The target is a putative NAD(P)H nitroreductase.

Target sequence: MDPASITQVIRNRRSVKPGQMSDRPIDREVLDEILLNANWAPTHGMTQPWRFKIYQGQSRHELANFLAATYKTITPPESFKQAKYDKLCVNPTLAGAVIAVGMKRQESGKISELDEIMAVACAVQNMHLTATAHGLGGFWSTNGAAISDEMRDFIGLAPDDRALGLFYLGHLSGDWPSSAREDIATKVTWA

Starting nanobody binder, numbered sequentially rather than by an antibody scheme: QVQLQESGGGLVQPGGSLRLSCAASGFTDSIILMRWYRQAPGEEREFVAFIFISDGETNYADSVKGRFTISRDNGKNTLYLQMNSLKPEDTAVYFCVAVRSAEPDSWGQGTQVTVSS

Modelled complex:
């Protein structure tokens, strides 16, 4: 195994706004690999709580309409922003695919909800790294409509489950974004 | 329907500037997002910049960041791309694109920008 290769993918991963994406379809073989690698995330108690619903082609428009309508429904009138509504109306259609991210709670309740949320986050990170290795941009949106109970129901999950957002995938047409990080030493304490 | 007409392209020397315009007509009140794309001969189209109409949020490809500025006039249906410090790599046909809810994107016919000595 080559440490340099995985380091390169990890450090090249970028959040890419849907507006920069092409809506060119994502090859099914690439989607399958992304999902397979998500399934290799670690999970306490082997509950494997991640659930995914894939929107591509015309179904992205159905998702956009639902997302915008949900934002309007759950947002008090005094807090409503037309600009946010407008963005929700189009953002899913700007990507090649959108993956709704869910968490299915294990029936026993022995594994904490926090552990299951963290496991889904690991699965999504595996998805993002795999997408990066294929030259695809990714963007994980966790806005209120995308994590709402309404979204949970819309994507076919049960009342005890959770919607954990929308992962946008798209080909980039143009340059790969650059990024920087503060020194890791400021975030590490050696015991 | 939305019709888009680009203008302002031409021949310019490296280091020079151009300002592209895109005039929108038709059902322009439904436009949510405007974009500039470019395409060099033999290449795929590439993203240059976008602007959301409602709040003016912008974003740029890294290759043009700091050199290009996307903007629009207040209350008018004209989109601009100010291109400074032009390089031969910026040579392309530049397209204006309008995005509306539940509709196919509208594309202009494009305007040629050539950066050459």

All structures and effects of mutation described here are computed predictions, not measurements.

## Variant 1: R35N/S101A

In the binder, R35 of CDR1 hydrogen-bonds to the target backbone at G19 and M21, while S101 of CDR3 grazes target C89 and V90. Should the binder carry R35N/S101A, its predicted affinity falls sharply. No reliable binding geometry emerges. Asparagine may be too short to replace arginine, although the two mutations cannot be judged separately. The starting binder remains the parent sequence.

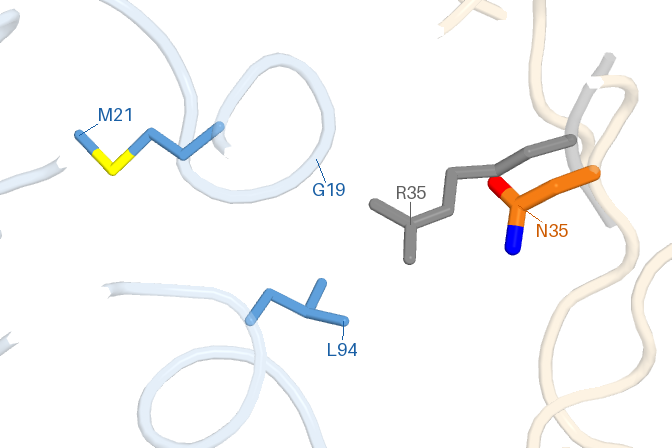
R35N beside target G19, M21 and L94, with the old side chain gray, the new one orange and target residues blue. Only one of the repeated predictions is pictured each time, with dashes for its possible hydrogen bonds; a bond that most other predictions lack is treated as absent in the text.

## Variant 2: S54I/S101L

Binder S54, in CDR2, rests against target A83 and hydrogen-bonds to D86; binder S101 makes only glancing contact. Applied to the parent sequence, S54I/S101L strongly disfavors predicted binding and is discarded. The binder can no longer be placed with confidence, perhaps because one or both sites lack room for a larger hydrophobic group.

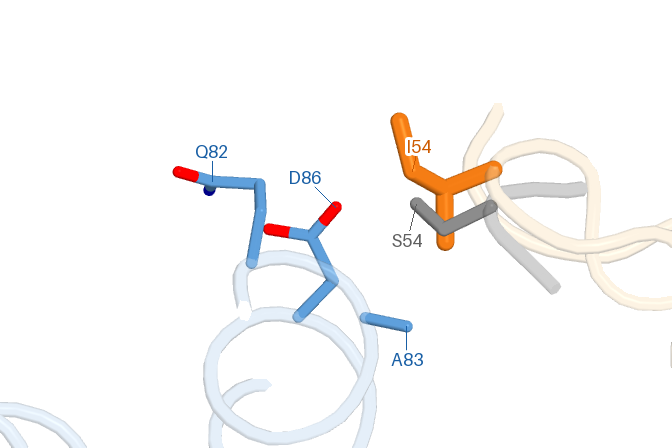
S54I beside target Q82, A83 and D86.

## Variant 3: F52W

The ring of binder F52, in CDR2, lies against target K87. Introducing F52W keeps predicted affinity about the same. Tryptophan retains that contact and also reaches target V90, so the larger ring seems to fit without clear benefit. The parent sequence is unchanged.

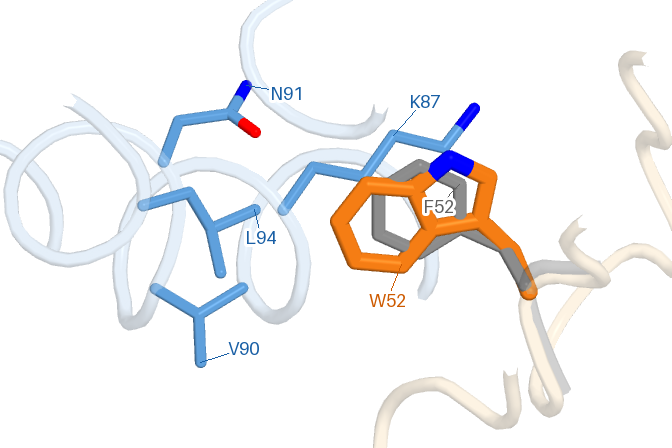
F52W among target K87, V90, N91 and L94.

## Variant 4: D55N

Binder D55, in CDR2, touches target A83 and forms a salt bridge with K87. Computed affinity following D55N turns out much lower, and the mutation is dropped. The variant has no dependable pose. Because asparagine preserves the size of aspartate while removing its charge, the result suggests that pairing with the target lysine is important.

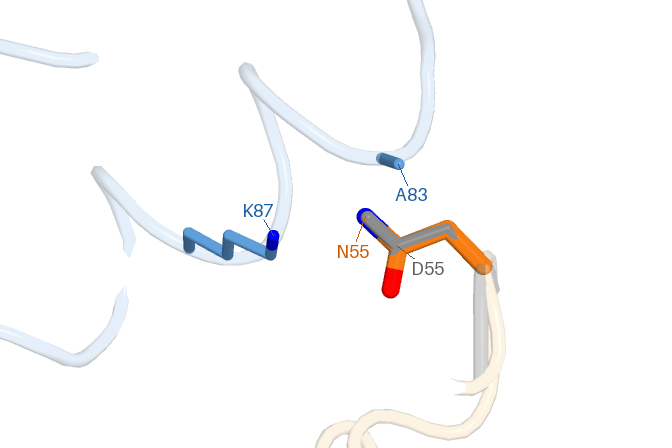
D55N overlaid on the parent's pose, near target A83 and K87.

## Variant 5: F52T/S101M

Binder F52 contacts target K87, and binder S101 sits at the fringe of target C89 and V90. F52T/S101M greatly weakens modelled binding and is not kept. The arrangement of the complex becomes uncertain. Loss of the aromatic surface, crowding by methionine, or both could be responsible.

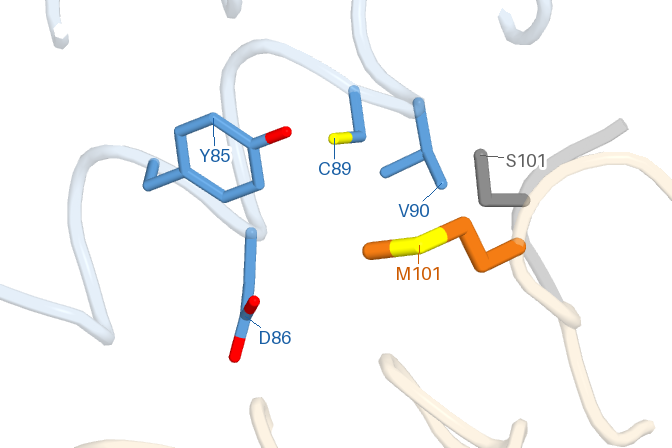
S101M overlaid on the parent's pose, near target Y85, D86, C89 and V90.

## Variant 6: I32K/A102N

Binder I32, in CDR1, lies against target D86 and V90, while A102 of CDR3 just reaches target H61. If I32K/A102N is made, binding is expected to improve. K32 preserves both contacts and adds a salt bridge to target D86, and N102 hydrogen-bonds to target N65. Lysine plausibly suits this mixed surface because its hydrocarbon stem can pack while its tip pairs with the acid. Either mutation may supply the gain, and both enter the parent sequence.

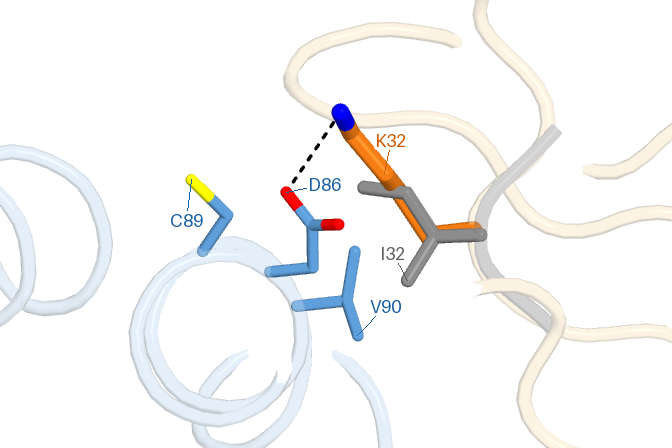
I32K beside target D86, C89 and V90.

## Variant 7: V99F

Binder V99, in CDR3, meets the hydrophobic target residues V90 and L94. Should the binder carry V99F, its predicted affinity drops steeply. Phenylalanine touches the same pair, and binder Y37 gains a contact with target S173, so the contacts alone do not explain the loss. The ring may be too bulky for this site, and valine stays.

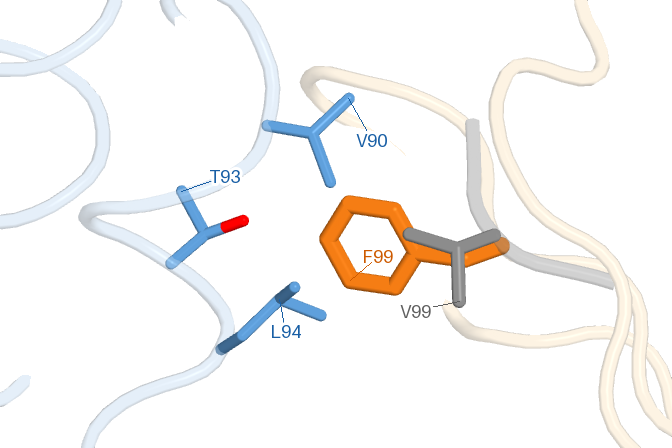
V99F beside target V90, T93 and L94.

## Variant 8: F52L/N102K

Binder F52 leans on target K87, and binder N102 hydrogen-bonds to target N65. Applied to the parent sequence, F52L/N102K heavily disfavors computed binding and is set aside. L52 still touches K87, while K102 lies against N65 and bonds to it through its own backbone.

The whole binder shifts, however. Its R35 leaves the backbone of target G19 and M21 for a salt bridge with target D23, which also hydrogen-bonds to binder Y37, and binder F47 loses target Q20. The new interactions apparently fail to compensate, and either mutation could cause the movement.

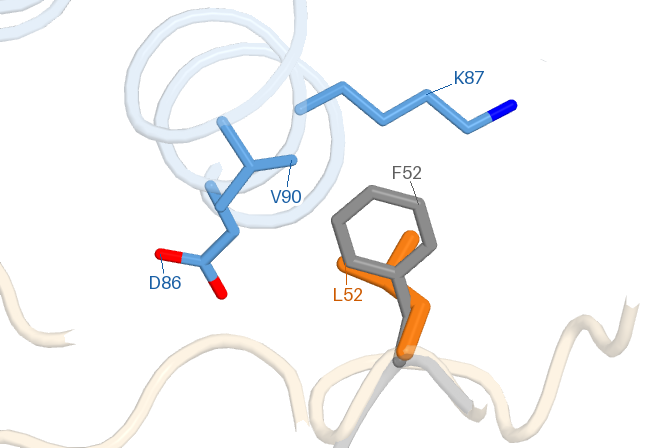
F52L near target D86, K87 and V90, with the parent binder overlaid on the new pose.

## Variant 9: S54G

Binder S54 contacts target A83 and forms a hydrogen bond with D86. Introducing S54G leaves predicted affinity roughly where it is. Glycine gives up the bond and only brushes A83. The bond therefore seems to contribute little, as is common where water can serve as an alternative partner. The parent sequence retains serine.

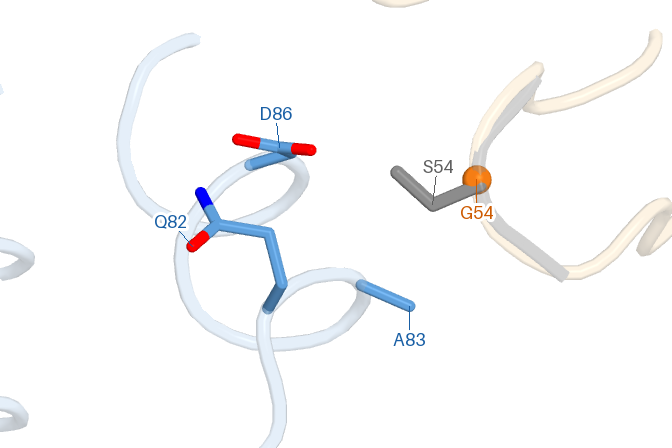
S54G beside target Q82, A83 and D86.

## Variant 10: F52W/N102Q

In the parent sequence, F52 touches target K87 and N102 bonds to target N65. Predicted affinity following F52W/N102Q turns out higher, and both mutations are carried forward. W52 spreads across target K87, V90 and L94. Q102 bonds to and rests against target N65, and also hydrogen-bonds to the backbone of H61. Since F52W alone is neutral in an earlier background, glutamine's extra reach is the likelier explanation, though the two may cooperate.

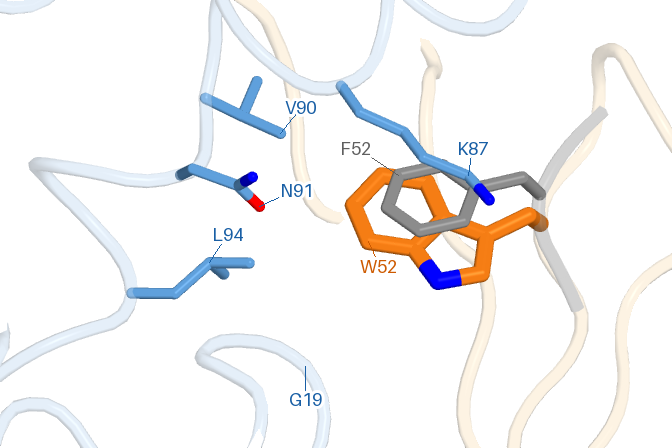
F52W among target G19, K87, V90, N91 and L94.

## Variant 11: L33T/D55A

Binder L33, in CDR1, contacts target L94, while binder D55 touches target A83 and pairs with K87. L33T/D55A severely weakens predicted binding and is rejected. No well-defined complex results. As with D55N, removing the charge could be sufficient, so the cost of the smaller, more polar residue at position 33 is unknown.

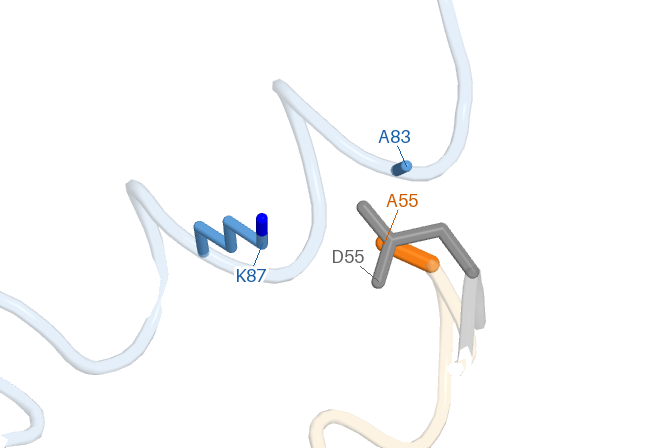
D55A overlaid on the parent's pose, near target A83 and K87.

## Variant 12: V99T

Binder V99 sits against target V90 and L94. If V99T is made, binding is predicted to improve, and the variant becomes the parent sequence. Threonine only skims those two residues. Elsewhere, binder F50 gains contact with target K17, the backbone of binder S63 bonds to target D175, and binder Q102 adds a hydrogen bond to target H61, while binder R35 loses its bond to target M21. Local packing does not explain the gain; a polar group of similar size may let the rest of the interface settle more favorably.

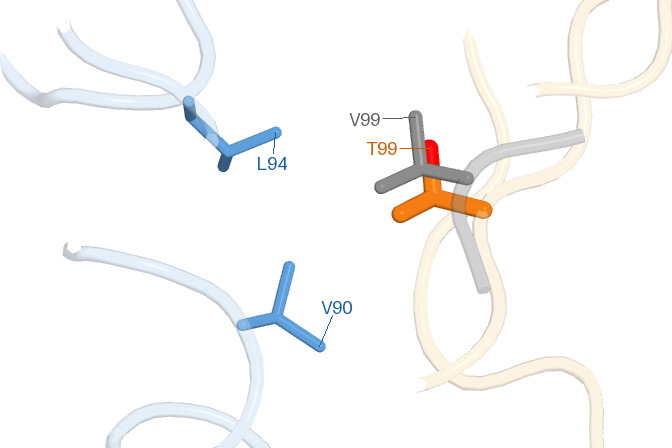
V99T beside target V90 and L94.

## Variant 13: F50G/E57G

In CDR2, binder F50 covers target K17 and G19, and binder E57 forms salt bridges with target K17 and K87. Should the binder carry F50G/E57G, its computed affinity falls far below that of the parent sequence, which is retained. Neither glycine holds a lasting contact. The salt bridge from binder D55 to target K87 also disappears, although binder E44 gains one with target R24. Lost packing, lost charge and a more flexible backbone could all contribute.

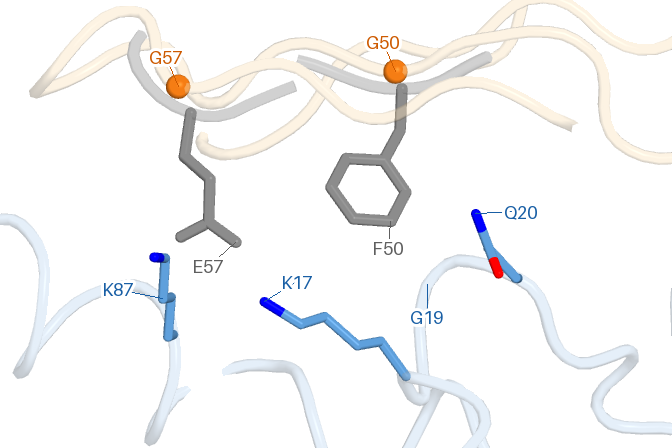
F50G/E57G near target K17, G19, Q20 and K87.

## Variant 14: S54G/D55Y

Binder S54 and D55 both touch target A83; the first hydrogen-bonds to target D86 and the second pairs with target K87. Applied to the parent sequence, S54G/D55Y strongly disfavors modelled binding and is not adopted. G54 scarcely reaches A83, Y55 lies against it without a salt bridge, and binder F50 loses target K17. Given the earlier tolerance of S54G, the missing charge is again the probable cause.

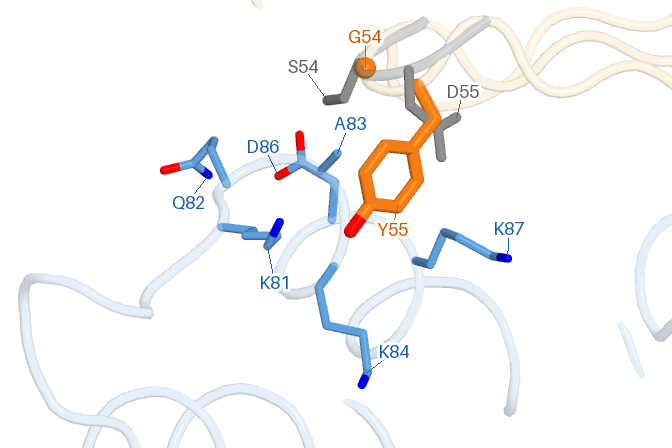
S54G/D55Y beside the target stretch that includes A83, D86 and K87.

## Variant 15: L33I/E57K

Binder L33 rests on target L94, and binder E57 bridges target K17 and K87. Introducing L33I/E57K greatly lowers predicted affinity, so the parent sequence stands. The variant finds no convincing position on the target. Placing a positive charge near two lysines is probably repulsive, although the altered branching at position 33 may also matter.

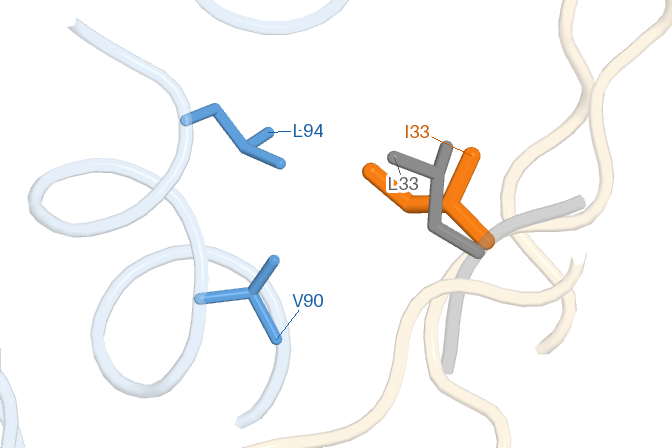
L33I overlaid on the parent's pose, near target V90 and L94.

## What the predictions favor

The best design is variant 12, which carries I32K/F52W/V99T/A102Q relative to the start. Its interface is modelled with confidence, and its predicted binding is far better than that of the starting nanobody.

Final sequence: QVQLQESGGGLVQPGGSLRLSCAASGFTDSIKLMRWYRQAPGEEREFVAFIWISDGETNYADSVKGRFTISRDNGKNTLYLQMNSLKPEDTAVYFCVATRSQEPDSWGQGTQVTVSS

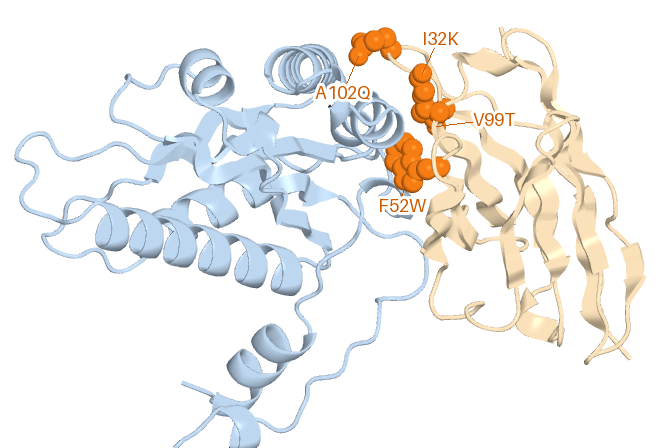
The final complex, with the target pale blue, the binder pale orange and the side chains that differ from the start as orange spheres.

The predictions favor a binder that complements the target's charges: acidic D55 and E57 facing target K87, with E57 also reaching K17, and basic K32 facing target D86. The evidence is cleanest for D55, the only one of these mutated alone. Aromatic and hydrophobic groups accompany these pairs, with binder F50 on target K17 and G19, tryptophan or phenylalanine at 52 on target K87, and L33 on target L94.

In CDR3, the preferred combination is a small, polar threonine at 99 and a glutamine at 102 long enough to bond to target H61 and N65. Binder R35 bonds to the backbone of target G19. Framework residues F47, D62 and S63 hold the target loop from S173 to S178, though their contribution is untested, while the side chain of binder S54 appears dispensable.

The clearest changes to avoid are loss of the charge at binder position 55 and a bulky ring at 99. Shortening R35, enlarging S54 or S101, replacing L33, removing the rings at 50 or 52, removing or reversing the charge at 57, and placing lysine at 102 also accompany large predicted losses, but each is seen only alongside another mutation.